Researcher: The target is a MoaF-like domain-containing protein from Ascovirus.

Target sequence: MTSSIKYPLKSATIQYSTDTFFNLKRVNFNHITINGFCNGKAYTETVQFSYKAISESVFMLWWYEYKTARTVTSVHDITNKRSYVNIFDRNSSVLYHLEGRIDEMDVSYEN

Starting nanobody, numbered sequentially: EVQLVESGGGLVQPGGSLRLSCTTSTSGFRIYVMGWYRQAPGKQRELVASINRSGRTDYADSMKGRFTISRDNARNTVFLEMNNLTTEDTAVYYCNAAAQDSSGKFSRYWGQGTQVTVSS

The predicted pose of the binder on its target:
């Protein structure tokens, strides 16, 4: 039996560039609200997300954004405050890989 | 609200330099990115340079090596140093900010612009 390590952040702000950055806010155990800019275009969307603990401090998260038609897979390295993201934009058929910093974090307390 | 006030524009000869400044005034909003855009007559507004809170900068390719963006965090001011100006740099220069409002939503805010004219 393997134990499940839960994703710890209630919110995070992640900056990849001056025109691509995101604020993620946890709504419940499997939903986040995304407020951000991507390539200079602002948007807001609440998505259902999934995650897997890679280690005690490294998490892979993934979700689909219906408003922007994007598939997102993100790795959050909490201890080192880094994020690595792949974004497939269905409208442009472009896969983006971005690396950035997690600038602001709040940790959730879950029972 | 977020208010942006530009200054430093004017008339300069080709090869000259100018320094633009933009001061933000805000209450309760968080400024994430500031930058400069420009618009020449009959053309679309284009990015010149931008800078985030940690000092990371991005420049349009056409500004290669001639323009420098910087910020003074204590005064909420961003600067654009423009060197080796040519007539192609004649435009209205707009300060821009990406800021988060009280609901958590990001929006883009614009100043009124400052005219830069490069002419002999």
């Amino acid at each position: 039996m393997t134990s499940s390590i839960k994703y710890p952040l209630k919110s995070a702000t992640i900056q990849y560039s001056t025109d691509t950055f995101f604020n993620l806010k946890r709504v419940n155990f499997n939903h986040i609200t995304i407020n951000g800019f991507c390539n200079g275009k602002a948007y807001t969307e609440t998505v259902q997300f999934s995650y897997k603990a890679i280690s005690e401090s490294v998490f892979m998260l993934w979700w689909y954004e219906y408003k922007t038609a994007r598939t997102v897979t993100s790795v959050h390295d909490i201890t080192n405050k880094r994020s690595y993201v792949n974004i497939f934009d269905r409208n442009s058929s472009v896969l983006y890989h971005l690396e950035g910093r997690i600038d602001e974090m709040d940790v959730s307390y879950e029972n | 609200e977020v208010q942006l006030v530009e200054s430093g524009g004017g008339l300069v000869q080709p090869g000259g330099s100018l320094r633009l400044s933009c001061t933000t005034s805000t209450s309760g909003f968080r400024i994430y990115v500031m930058g400069w855009y420009r618009q020449a007559p009959g053309k679309q507004r284009e990015l010149v340079a931008s800078i985030n809170r940690s000092g990371r900068t991005d420049y349009a390719d056409s500004m290669k090596g001639r323009f420098t963006i910087s910020r003074d965090n204590a005064r909420n001011t961003v600067f654009l140093e423009m060197n080796n100006l040519t007539t192609e740099d004649t435009a209205v220069y707009y300060c821009n900010a990406a800021a988060q409002d009280s609901s958590g939503k990001f929006s883009r805010y614009w100043g009124q612009g400052t005219q830069v004219t490069v002419s002999s």

Modeller: Every structure and binding outcome here comes from computation, not experiment.

Researcher: What does Val33→Arg/Asp58→Phe/Lys105→Glu do to the nanobody?

Modeller: Predicted binding is far weaker. In the parent, Val33 rests against target Thr18 and Phe21, Asp58 hydrogen-bonds to that threonine, and Lys105 only grazes the target. The variant cannot be placed reliably. A bulky, charged arginine may fit valine's spot badly, but no substitution is isolated.

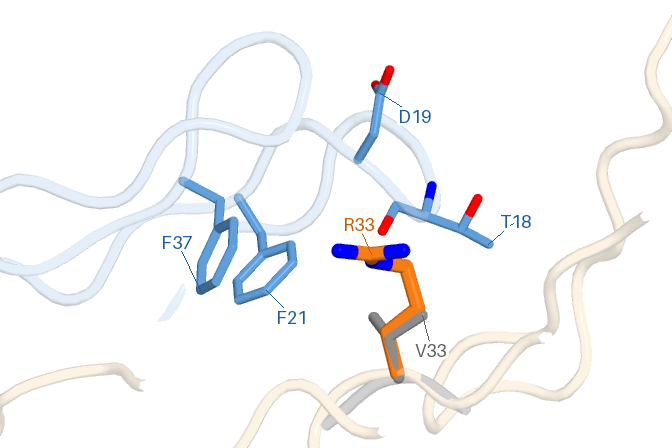
Val33→Arg, laid onto the parent's pose, near target Thr18, Asp19, Phe21 and Phe37, with the old side chain gray, the new orange and target residues blue. These views use one predicted model apiece and draw its polar contacts as dashes; the description keeps to bonds found in a majority of the models.

Researcher: And Phe106→Leu/Arg108→Gln, in CDR3?

Modeller: It ranks far lower. Phe106 lies across target Phe21, Asn23, Asn35 and Phe37, while Arg108 meets target Phe37 and hydrogen-bonds to the target's Gly40 backbone. Smaller side chains probably cover this partly aromatic patch less well, though there is no trustworthy pose to inspect.

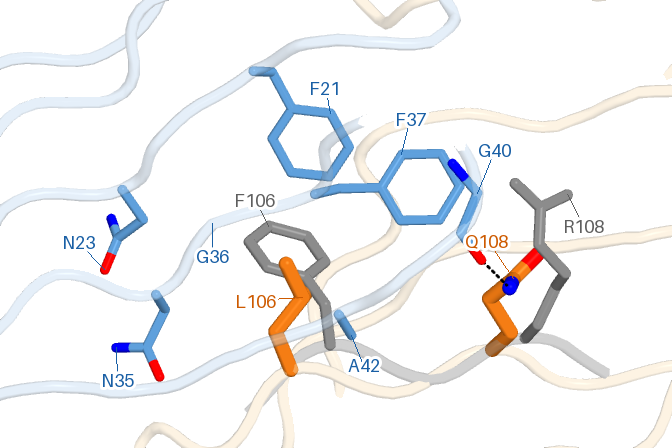
Phe106→Leu/Arg108→Gln beside target Phe21, Asn35, Phe37 and Gly40.

Researcher: What about Ala99→Leu/Gln100→Met?

Modeller: This is a better predicted binder and becomes the parent. Gln100 only brushes target Asn23, whereas methionine's flexible, nonpolar chain settles against it. Position 99 has no lasting contact either way, and binder Ser50 and Asp58 lose contacts with target Thr18. The new packing may help, but the credit belongs to the pair.

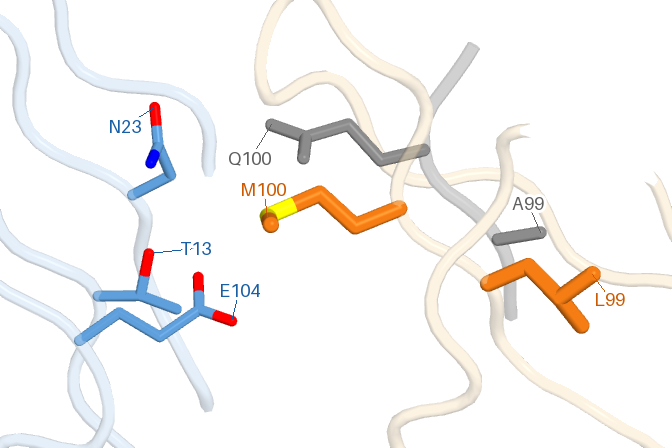
Ala99→Leu/Gln100→Met with target Thr13, Asn23 and Glu104.

Researcher: How does Phe106→His fare alone?

Modeller: It is predicted to weaken binding greatly. The parent's phenyl ring spans target Phe21 to Asn23 and Asn35 to Phe37; with histidine, no convincing pose emerges. I infer that a smaller, more polar ring cannot supply the same hydrophobic fit.

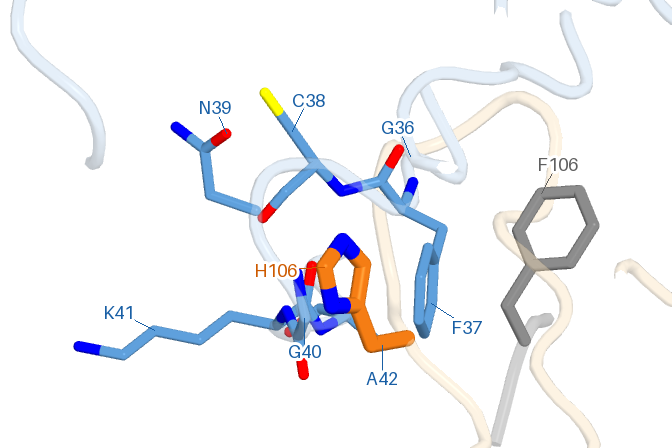
Phe106→His, laid onto the parent's pose, near target Gly36, Phe37 and Gly40.

Researcher: And Arg56→Gly/Ala98→Ser/Phe106→Ile?

Modeller: That is a far poorer predicted binder. The parent's Arg56 hydrogen-bonds to the backbone of target Tyr16, and Ala98 joins Phe106 against target Phe21 and Phe37. The variant removes a side chain, adds a hydroxyl at a nonpolar contact and loses the ring. Any could matter, and its placement is uncertain.

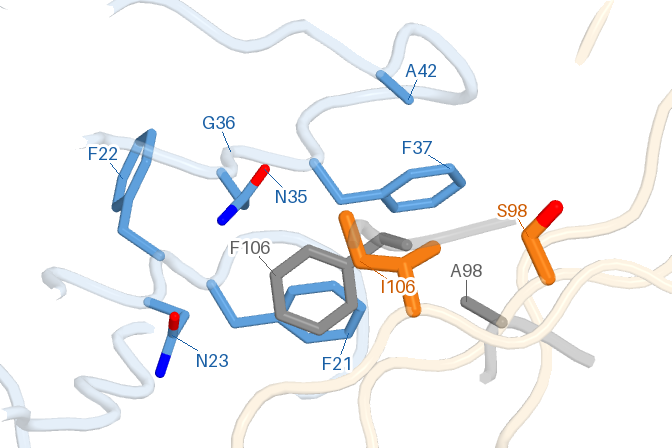
Ala98→Ser/Phe106→Ile with target Phe21, Phe22, Asn35 and Phe37.

Researcher: What happens with Ala98→Val?

Modeller: Predicted binding is stronger, so valine is carried forward. Alanine touches target Phe21 and Phe37; valine keeps only the former, perhaps fitting it more snugly. Elsewhere, framework Leu47 reaches target Thr18 and binder Asn52 hydrogen-bonds to target Asp103, although binder Tyr32 and Val33 lose packing and Arg56 nears the like-charged target Arg101. The benefit may come from this wider adjustment.

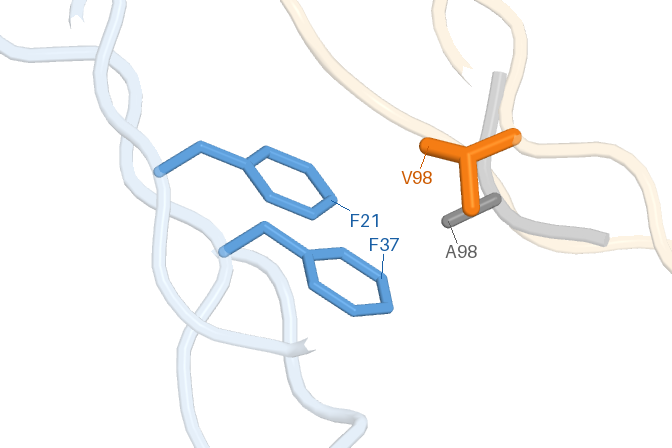
Ala98→Val beside target Phe21 and Phe37.

Researcher: What about Ser54→His/Gly104→Tyr/Arg108→Asn?

Modeller: It ranks far below the parent. His54 adds packing and a hydrogen bond at target Asp103, and Tyr104 leans on target Asn23. However, neutral Asn108 gives up the salt bridge to target Asp19, Tyr32 loses its hydrogen bond to target Asp103, and Leu47 leaves target Thr18. These losses seem to outweigh the additions.

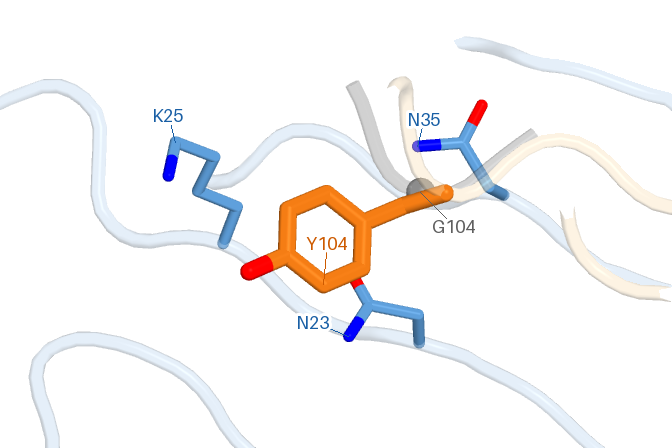
Gly104→Tyr near target Asn23, Lys25 and Asn35.

Researcher: And Asp58→Leu/Phe106→Met?

Modeller: The pair is computed to be strongly unfavorable. Asp58 hydrogen-bonds to target Thr18 in this parent, and leucine substitutes packing. Met106 still meets target Phe21 and Phe22 and adds Gly36, but misses Asn23, Asn35 and Phe37. Binder Met100 also loses target Asn23. A slender chain apparently cannot replace a broad ring, though Leu58 may contribute.

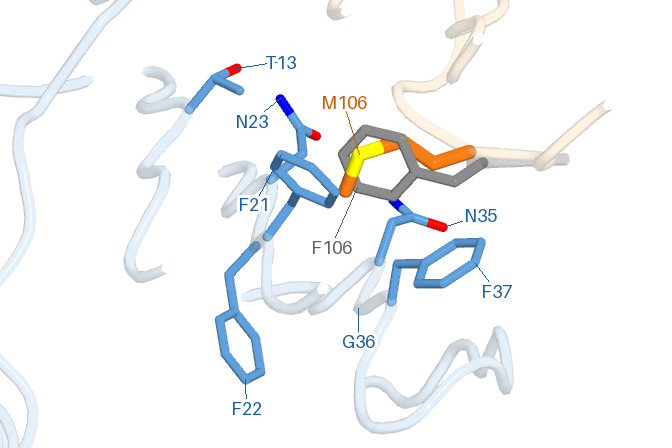
Phe106→Met with target Phe21, Phe22, Asn23, Gly36 and Phe37.

Researcher: How about Arg56→Ile/Gly104→Ala?

Modeller: Predicted binding is weaker. Arg56, in CDR2, lies against target Arg101 and forms a salt bridge with target Asp103; the shorter, uncharged isoleucine merely skims target Tyr16 and Thr18. Ala104 gains packing on target Asn23. The missing salt bridge is a suspect, but the pair cannot establish that.

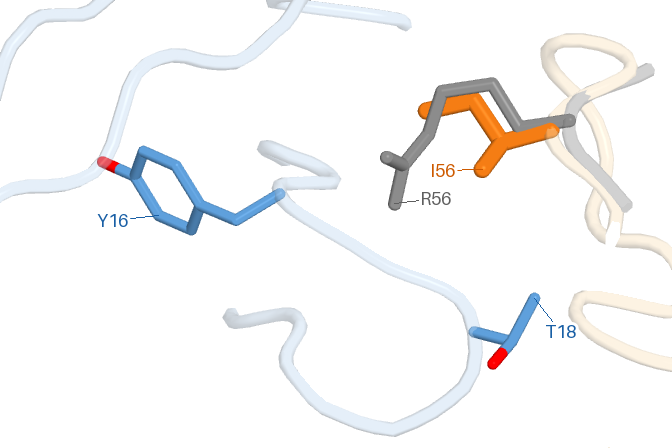
Arg56→Ile, with the parent laid onto the new pose, near target Tyr16 and Thr18.

Researcher: What does Gly104→Ala do by itself?

Modeller: It also ranks lower. Alanine presses on target Asn23, which glycine scarcely reaches, yet binder Tyr32 and Asn52 lose their hydrogen bonds to target Asp103, and Leu47 leaves target Thr18. The previous variant shares these losses, so they do not require changing Arg56. Even a methyl group here may shift the binder or restrict its loop.

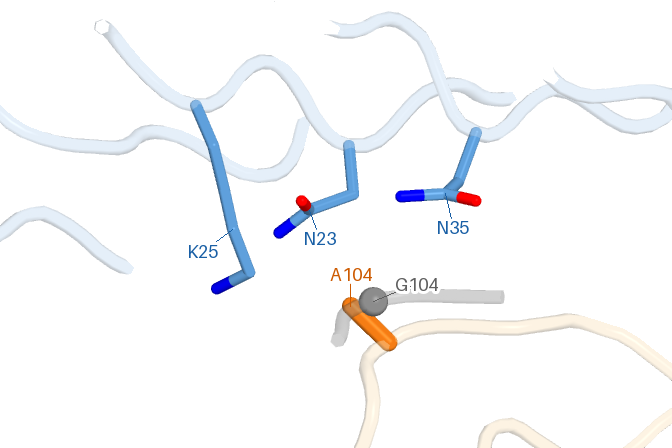
Gly104→Ala beside target Asn23, Lys25 and Asn35.

Researcher: And next door, Lys105→Leu?

Modeller: It is predicted to weaken binding. Lysine lightly touches target Asn35 and Thr44, while leucine packs against that asparagine. Binder Val33 regains contacts, but Asn52 loses hydrogen bonds to target Gln15 and Asp103, and Leu47 loses target Thr18. Closer packing by this stretch of CDR3 again seems to cost contacts elsewhere.

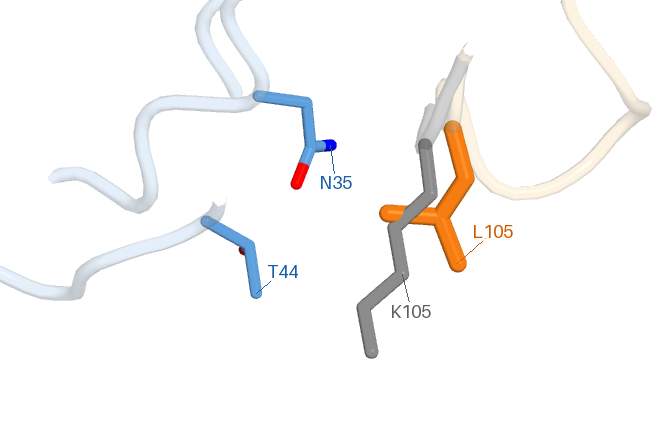
Lys105→Leu with target Asn35 and Thr44.

Researcher: What about Ser54→His/Arg108→Ala?

Modeller: This is a poorer predicted binder. Where serine hardly reaches, His54 contacts target Arg101 and hydrogen-bonds to target Asp103, but binder Tyr32 and Asn52 lose their bonds to that aspartate, suggesting competition. Ala108 also abandons the target Asp19 salt bridge and Phe37 packing. Either substitution could be responsible.

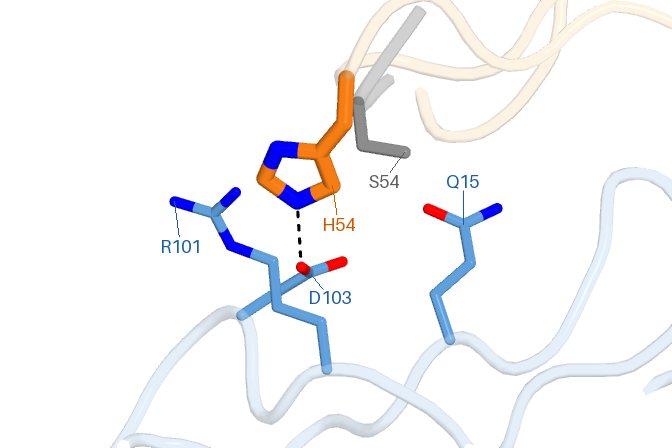
Ser54→His, with the parent laid onto the new pose, near target Gln15, Arg101 and Asp103.

Researcher: And Gly55→Leu/Asp58→Ile/Lys105→Arg?

Modeller: The variant ranks higher and becomes the parent. Ile58 trades a hydrogen bond with target Thr18 for packing on target Ser17. Position 55 still has no stable contact, and Arg105 keeps lysine's charge and light touch. Removing a charge that is costly to bury at 58 could help, but the contacts do not settle the cause.

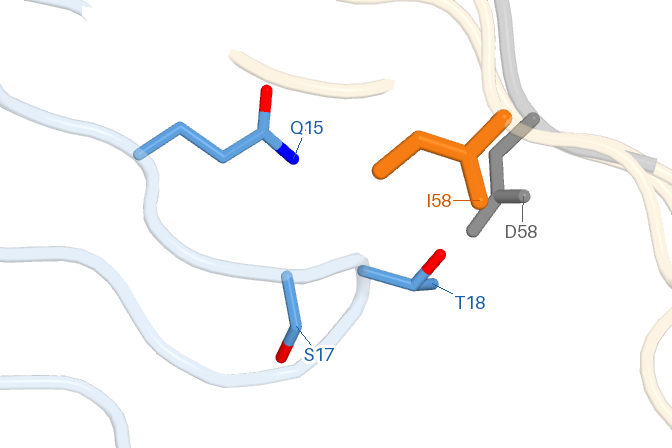
Asp58→Ile beside target Gln15, Ser17 and Thr18.

Researcher: How does Arg30→Lys/Arg56→Tyr compare?

Modeller: Predicted binding is essentially unchanged, and the parent stays. Lys30 preserves the salt bridge to target Glu104. Tyr56 still lies against target Arg101, shedding both the repulsion from it and the salt bridge with target Asp103. Those effects may cancel.

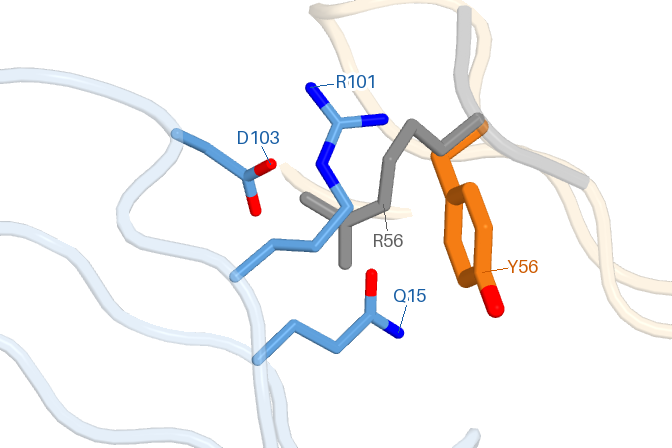
Arg56→Tyr with target Gln15, Arg101 and Asp103.

Researcher: What about Phe29→Leu/Val33→Leu, in CDR1?

Modeller: The pair is predicted to strengthen binding, and both are kept. Leu33 retains valine's contact with target Phe21 and extends to target Gln15, while position 29 makes no persistent contact before or after. The longer reach plausibly helps, despite lost hydrogen bonds from binder Ser50 and Asn52 to target Thr18 and Gln15, but Leu29 could act indirectly.

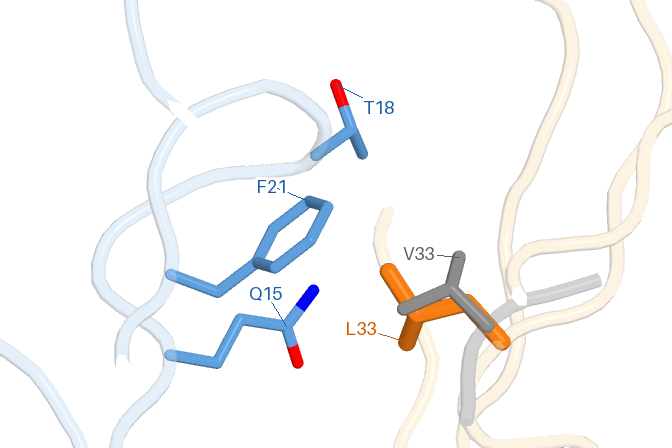
Val33→Leu near target Gln15, Thr18 and Phe21.

Researcher: And Arg30→Pro/Tyr32→Ala/Phe106→Tyr?

Modeller: Predicted binding is far weaker. Proline forfeits the salt bridge to target Glu104. Ala32 only grazes target Phe21, losing tyrosine's contact with target Thr13 and hydrogen bond to target Asp103. Tyr106 keeps target Phe21, Asn35 and Phe37 but loses Phe22 and Asn23. With so much altered, its hydroxyl cannot be blamed alone.

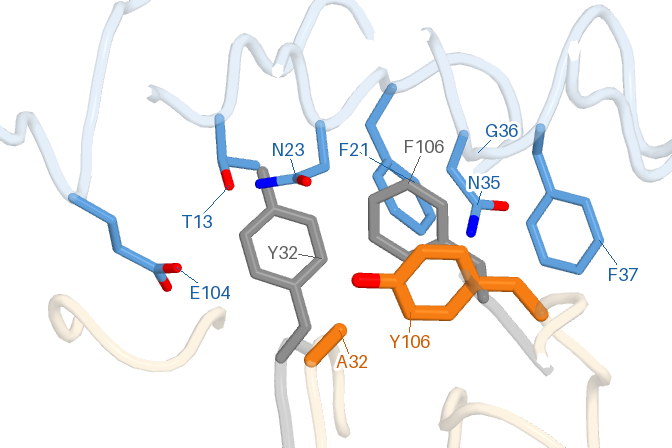
Tyr32→Ala/Phe106→Tyr with target Thr13, Phe21, Asn35 and Phe37.

Researcher: Which design is best overall?

Modeller: The one carrying Phe29→Leu/Val33→Leu/Gly55→Leu/Asp58→Ile/Ala98→Val/Ala99→Leu/Gln100→Met/Lys105→Arg. It ranks far above the start, with a confidently predicted interface.

Its sequence: EVQLVESGGGLVQPGGSLRLSCTTSTSGLRIYLMGWYRQAPGKQRELVASINRSLRTIYADSMKGRFTISRDNARNTVFLEMNNLTTEDTAVYYCNAVLMDSSGRFSRYWGQGTQVTVSS

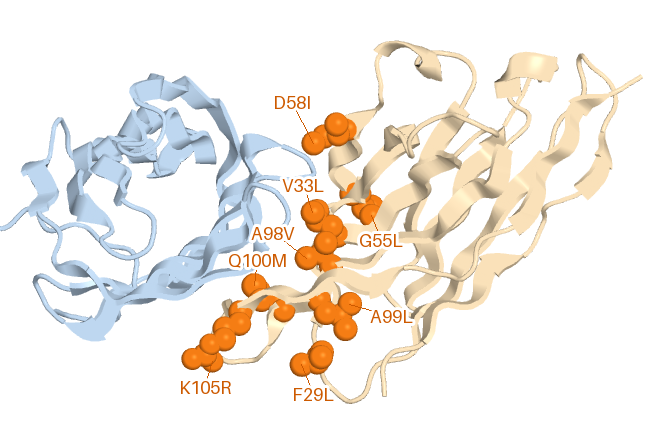
The whole final complex, with the target pale blue, the binder pale orange and side chains differing from the start as orange spheres.

Researcher: So what does this target want from a binder?

Modeller: The predictions favor nonpolar packing around target Phe21, Asn23 and Phe37, supplied by binder Phe106, Val98, Leu33 and Met100. Every variant replacing Phe106 ranks far lower, although only histidine appears alone. Binder Leu47 and Ile58 add aliphatic packing on target Thr18 in the final design.

They also favor partners for the target's acids: hydrogen-bond donors Tyr32 and Asn52 for target Asp103, positive side chains at binder 30 and 53 for target Glu104, and Arg108 for target Asp19. Binder position 56 appears to accept arginine or tyrosine.

They argue against shortening binder Tyr32 or Arg108, on evidence from combined substitutions, and against enlarging Gly104 or putting leucine at 105, where added local packing comes with lost hydrogen bonds elsewhere.